Mutations in a nanobody designed against aspartate 1-decarboxylase

The target was aspartate 1-decarboxylase: MILNMLKGKIHRATVTQADLNYMGSITIDKTLIDAAGILENEKVQIVDNNNGARLETYVIPGKRDSGIICLNGAAARLVQPGDEIIIIAYAQIIESEAKTYKPKVVFVNDDNTIKEITNYEFNE

The starting nanobody, numbered sequentially along its chain, was: QLQLVESGGGLVQAGGSMRLSCAASGTERLILVGWHRQAPGKQRELVAKIVGDRTKYDDSVKGRFTISRDNTKNTVYLQMNSLKVEDTAVYYCAAIVRPGEIERYWGQGTQVTVSS

All structures and binding outcomes were computed predictions, and none was tested by experiment.

Glu101Gln left predicted binding about the same. In the nanobody's CDR3, Glu101 had formed a salt bridge with target Lys63, whereas the neutral glutamine only grazed it. Nanobody Arg104 also stopped packing against target Asp111. Neither contact seemed essential, and the starting sequence remained the working design.

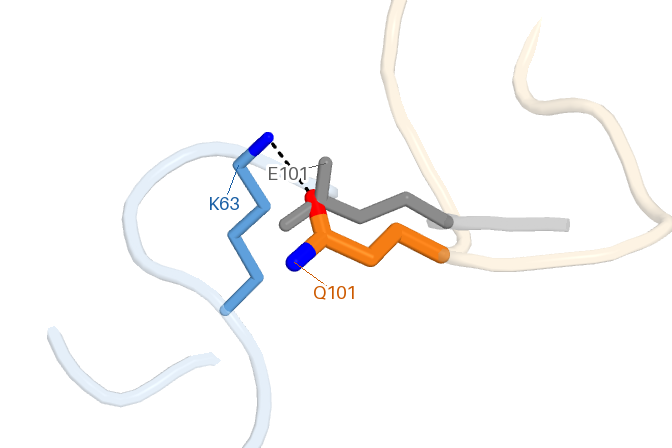
Glu101Gln beside target Lys63, with the old side chain in gray, the new one in orange and the target in blue. Only one of the repeated predictions is pictured each time, with dashes for its possible hydrogen bonds; the text counts only contacts that most of the models share.

With Leu32Asn, predicted binding was weaker. This CDR1 leucine had rested against target Thr14 and Asp111, and the mutant could not be placed reliably on the target. Even polar residues offer carbon atoms to pack against, and leucine probably covered these better than a polar amide could.

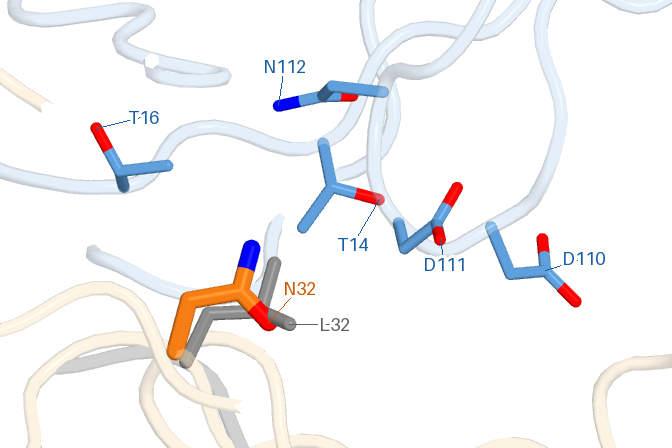
Leu32Asn overlaid on the working design's pose, near target Thr14, Thr16 and Asp111.

Glu101Arg weakened predicted binding. It replaced the acidic partner of target Lys63 with a long, positive side chain, and no dependable complex emerged. Since glutamine had been tolerated, charge repulsion or added bulk was a likelier cause than the missing salt bridge.

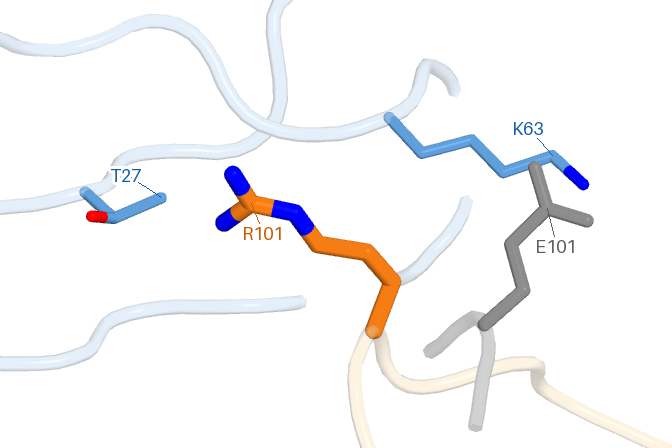
Glu101Arg overlaid on the working design's pose, with target Thr27 and Lys63.

Predicted binding fell with Lys49Glu. This CDR2 lysine had hydrogen-bonded to target Thr14 and held target Asp110 through packing, a salt bridge and a hydrogen bond to its backbone. The mutant's placement was uncertain, but glutamate could not donate those hydrogen bonds and would presumably repel the aspartate.

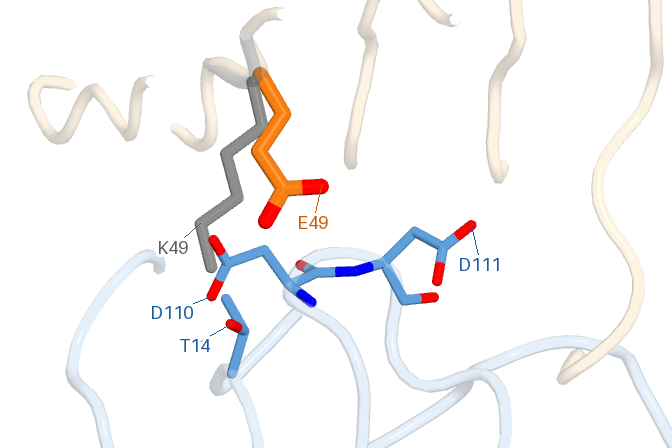
Lys49Glu overlaid on the working design's pose, with target Thr14, Asp110 and Asp111.

The double mutant Lys49Tyr + Arg54Asn was predicted to bind more weakly. Besides the lysine, it removed CDR2's Arg54, which had lain against target Gln80 and Gly82 and paired with Asp83. No clear binding position was found. Losing two positive partners for target aspartates was a plausible cause, although the two effects could not be separated.

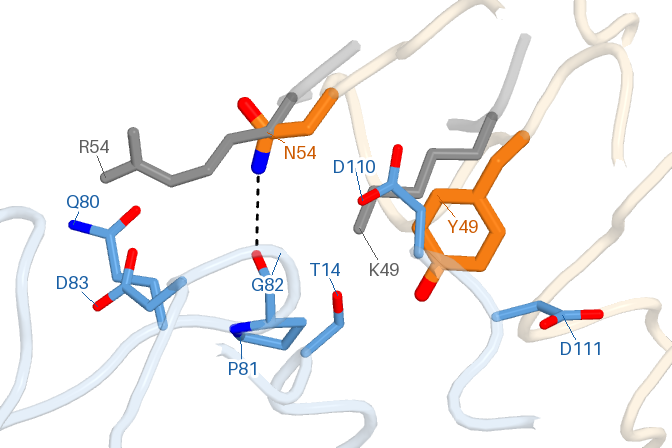
Lys49Tyr + Arg54Asn among target residues including Thr14, Gln80, Asp83 and Asp110.

Glu101Trp + Glu103Gln gave weaker predicted binding. Both CDR3 glutamates had formed salt bridges with target Lys63, and the mutant had no well-defined orientation. That lysine may have needed at least one acidic partner, or the large tryptophan ring may have fitted poorly.

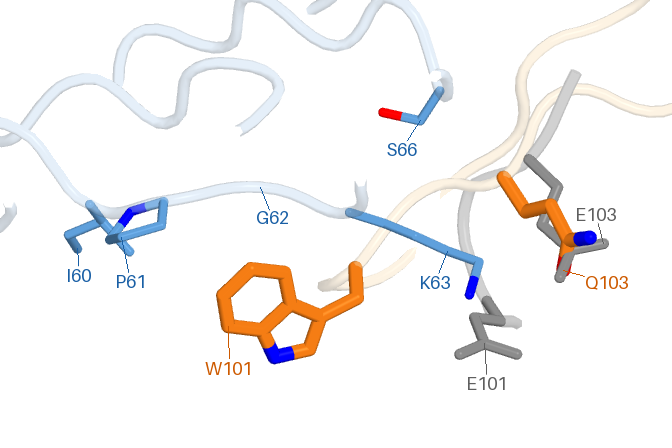
Glu101Trp + Glu103Gln near target Ile60, Pro61, Gly62, Lys63 and Ser66.

Arg104Lys lowered predicted binding. The CDR3 arginine had packed against target Asp111, paired with its charge and hydrogen-bonded to its backbone. Lysine kept the charge, yet the modelled complex became unreliable, which suggested that the reach and multiple hydrogen-bond donors of arginine mattered.

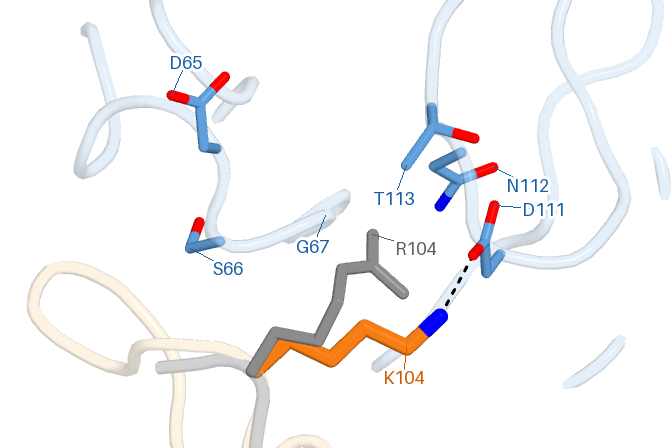
Arg104Lys with target residues including Asp65, Ser66 and Asp111.

With Ile31Leu, predicted binding was stronger. The CDR1 isoleucine had packed against target Thr16 and Gln17. Leucine touched them only lightly, but its nanobody neighbour Leu32 gained packing against target Thr16. Moving the side chain's branch away from the backbone may have let the loop settle differently. This mutant became the working design.

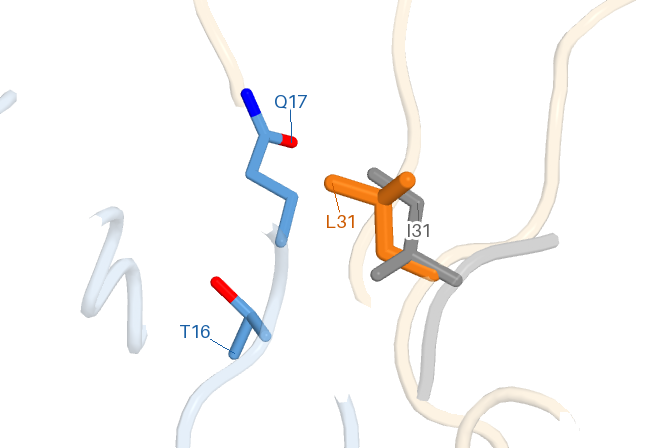
Ile31Leu beside target Thr16 and Gln17.

Ile102Gly made predicted binding much stronger. The CDR3 isoleucine had leaned on target Ile68, while glycine merely brushed target Lys63, Ser66 and Ile68. The gains lay elsewhere: nanobody Ile96 and Arg98 now packed against target Ile68, and nanobody Leu31 against target Thr16, although nanobody Arg104 lost its salt bridge to target Asp111. Removing a bulky side chain and freeing the backbone probably let the neighbours reach the surface. The mutation joined Ile31Leu in the working design.

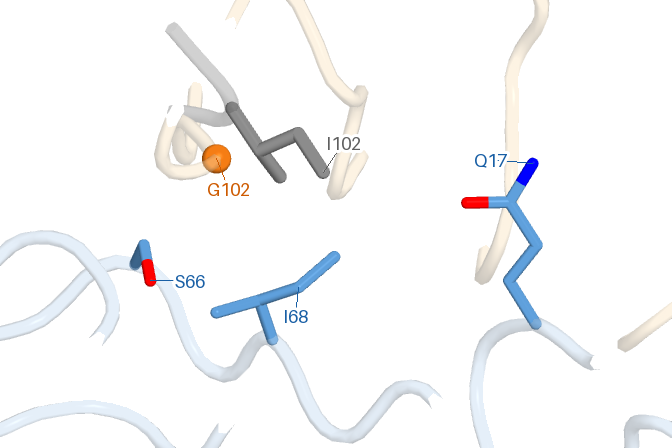
Ile102Gly with target Gln17, Ser66 and Ile68.

Predicted binding dropped sharply with Arg98Ile + Glu101Asp. In the working design's CDR3, Arg98 had hydrogen-bonded to target Gln17 and lain against Ile68 and Cys70. Nanobody Glu101 had packed against target Gly62 and Lys63, sharing a backbone-to-backbone hydrogen bond with the latter. The mutant could not be positioned with confidence. Isoleucine lacked arginine's length and donors, but the shorter aspartate might also have disturbed the loop.

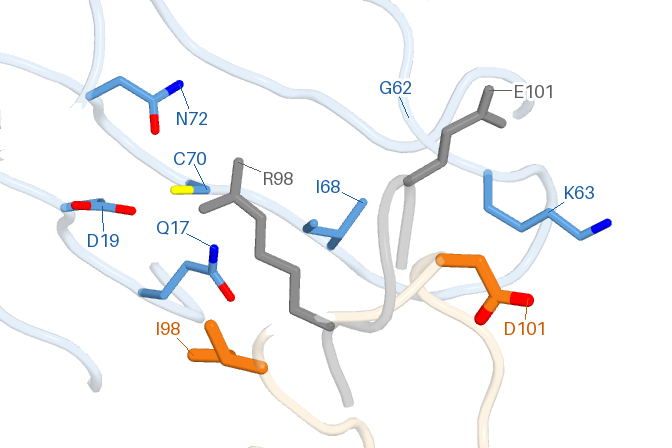
Arg98Ile + Glu101Asp among target residues including Gln17, Lys63, Ile68 and Cys70.

Glu103Gln alone made little difference to predicted binding. Glutamine still packed against target Lys63 and exchanged the salt bridge for a hydrogen bond, so a neutral side chain of similar shape apparently sufficed. The working design kept Glu103.

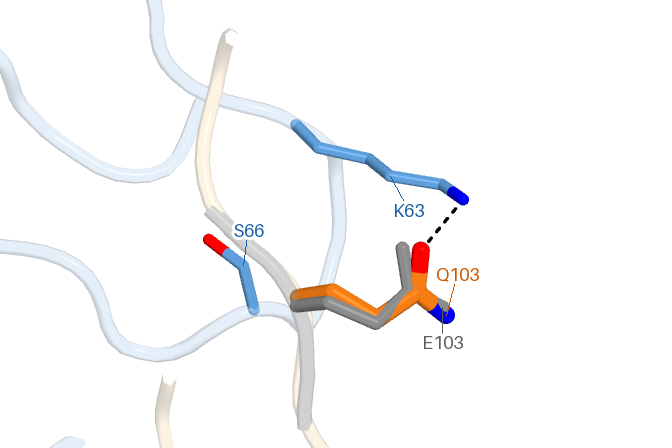
Glu103Gln beside target Lys63 and Ser66.

Arg54Tyr was predicted to bind far more weakly. The CDR2 arginine had rested on target Gly82 and formed a salt bridge with Asp83, and the tyrosine mutant found no convincing placement. An uncharged, rigid ring was probably a poor substitute for a flexible, positive group beside that aspartate.

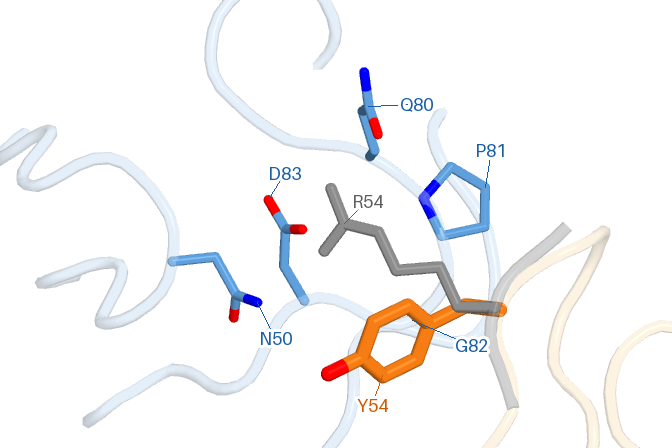
Arg54Tyr overlaid on the working design's pose, near target Gln80, Pro81, Gly82 and Asp83.

Predicted binding held steady with Arg29Ile. This CDR1 arginine had only skimmed target Gln17, and isoleucine made no consistent contact. The position seemed too peripheral for even this large change in chemistry to matter, and the mutation was not kept.

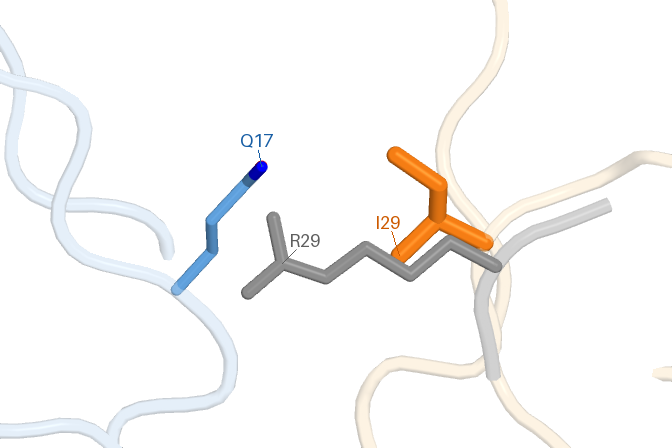
Arg29Ile near target Gln17.

Ile96Leu led to weaker predicted binding. The CDR3 isoleucine had packed against target Gly67 and Ile68, whereas leucine met Thr16, Ser66 and Ile68. Nanobody Arg104 gained a hydrogen bond to the backbone of target Ser66, but nanobody Leu31, Leu32 and Arg98 lost their packing against target Thr16, Thr14 and Cys70, respectively. The differently branched side chain appeared to make its contacts at its neighbours' expense.

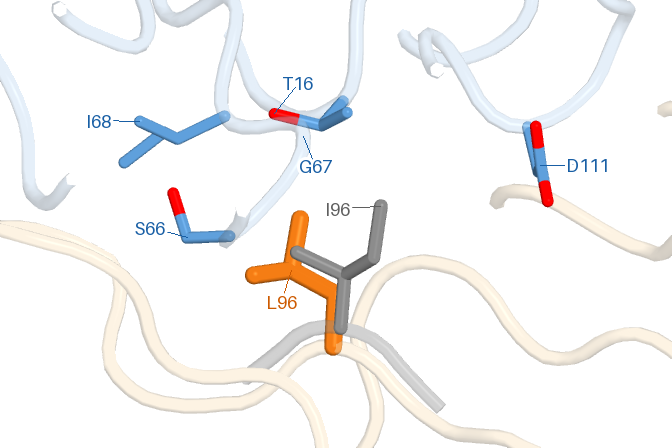
Ile96Leu with target Thr16, Ser66, Gly67, Ile68 and Asp111.

With Glu103Ser, predicted binding was essentially unchanged. The short serine gave up both packing and the salt bridge with target Lys63, making only glancing contact with it and with target Ser66. Together with the glutamine result, this suggested that the salt bridge contributed little. The working design stayed as it was.

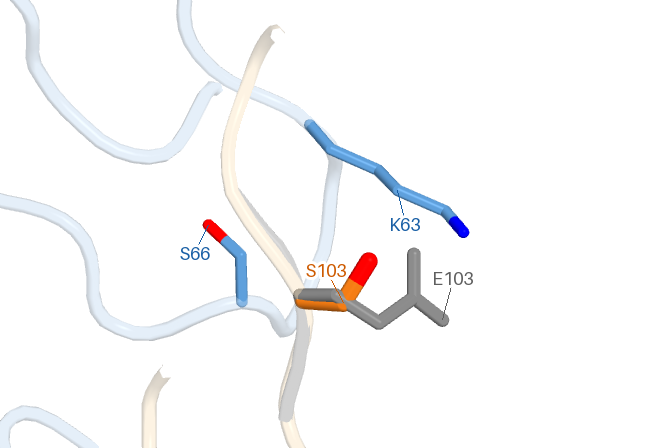
Glu103Ser beside target Lys63 and Ser66.

Arg54Tyr + Arg98Lys greatly weakened predicted binding. It removed the arginine paired with target Asp83 and the one lying across target Gln17, Ile68 and Cys70, leaving the complex poorly defined. Arg54Tyr had already caused a large loss alone, so this mutant could not show whether lysine was acceptable at position 98.

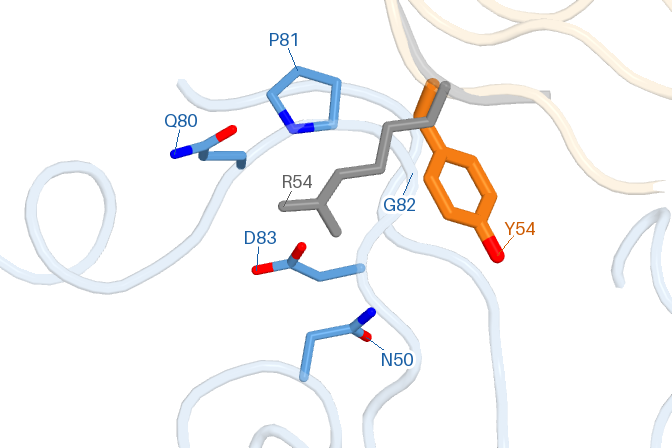
The Arg54Tyr mutation of this pair, near target Gln80, Pro81, Gly82 and Asp83.

Gly52Asp + Glu101Gly strengthened predicted binding. In CDR2, Gly52 had made no lasting contact, while aspartate packed against target Pro81. In CDR3, Gly101 gave up the glutamate's packing against target Gly62 and Lys63 but kept the backbone hydrogen bond, which required no side chain. Elsewhere, nanobody Leu32 gained packing against target Asp111, and nanobody Arg54 and Arg98 gained hydrogen bonds to the target's Pro81 backbone and Asn72, respectively. The whole interface may have seated more closely, though neither mutation could be credited alone. Both entered the working design.

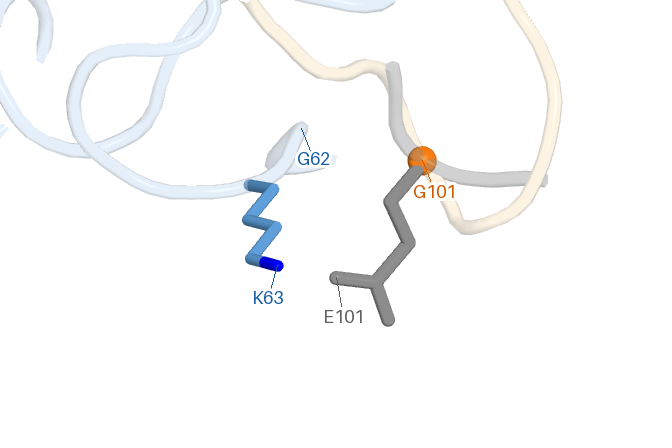
The Glu101Gly mutation of this pair, beside target Gly62 and Lys63.

Predicted binding was much weaker with Asp52Pro + Arg104Met. Nanobody Asp52 had contacted target Pro81, while nanobody Arg104 had packed against target Ser66 and hydrogen-bonded to the backbones of target Asp65 and Asp111. No trustworthy arrangement emerged for the mutant. Methionine's side chain could not donate those bonds, and proline may have strained CDR2, so either or both could have been responsible.

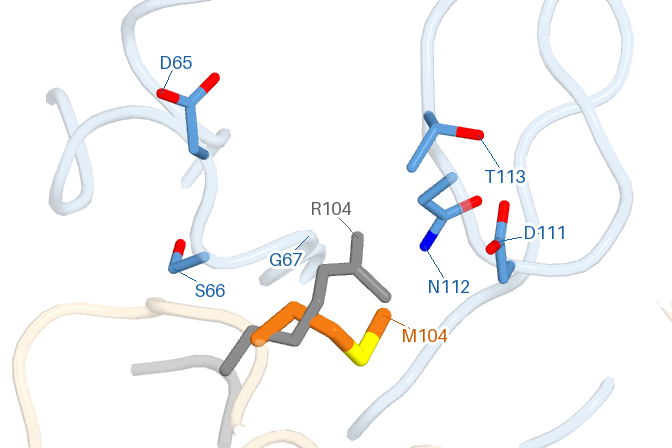
The Arg104Met mutation of this pair overlaid on the working design's pose, near target Asp65, Ser66 and Asp111.

The best design of the series carried Ile31Leu + Gly52Asp + Glu101Gly + Ile102Gly and was predicted to bind much more strongly than the start, with a confidently modelled interface. Its sequence was: QLQLVESGGGLVQAGGSMRLSCAASGTERLLLVGWHRQAPGKQRELVAKIVDDRTKYDDSVKGRFTISRDNTKNTVYLQMNSLKVEDTAVYYCAAIVRPGGGERYWGQGTQVTVSS

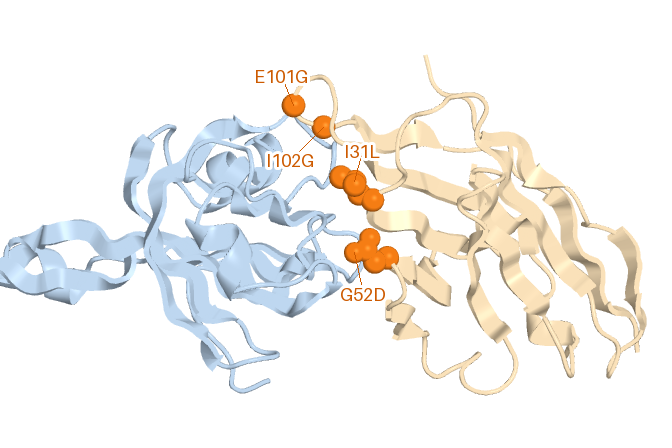
The whole final complex, with the target in pale blue, the nanobody in pale orange and the side chains that differ from the start as orange spheres.

Overall, the predictions favored long, positive hydrogen-bond donors facing the target's aspartates and polar groups. In CDR2 these were Lys49, against target Thr14 and Asp110, and Arg54, against target Gln80, Pro81 and Asp83. In CDR3 they were Arg104, bridging the backbones of target Asp65 and Asp111, and Arg98, bonding to target Gln17 and Asn72 while lying on Tyr22, Ile68 and Cys70. The case for Arg98 was less direct, since it was never mutated alone.

For packing, the predictions favored aliphatic side chains of particular shapes: leucines at nanobody positions 31 and 32 over target Thr14, Thr16 and Gln17, and isoleucine at 96 over target Ser66 to Ile68. They also favored glycine at nanobody position 102, and glycine at 101 together with aspartate at 52, while positions 29 and 103 tolerated the single mutations tried. The changes to avoid were an acid at 49, tyrosine at 54, asparagine at 32, arginine at 101, a return to bulky isoleucine at 102, and the seemingly conservative swaps to leucine at 96 and lysine at 104.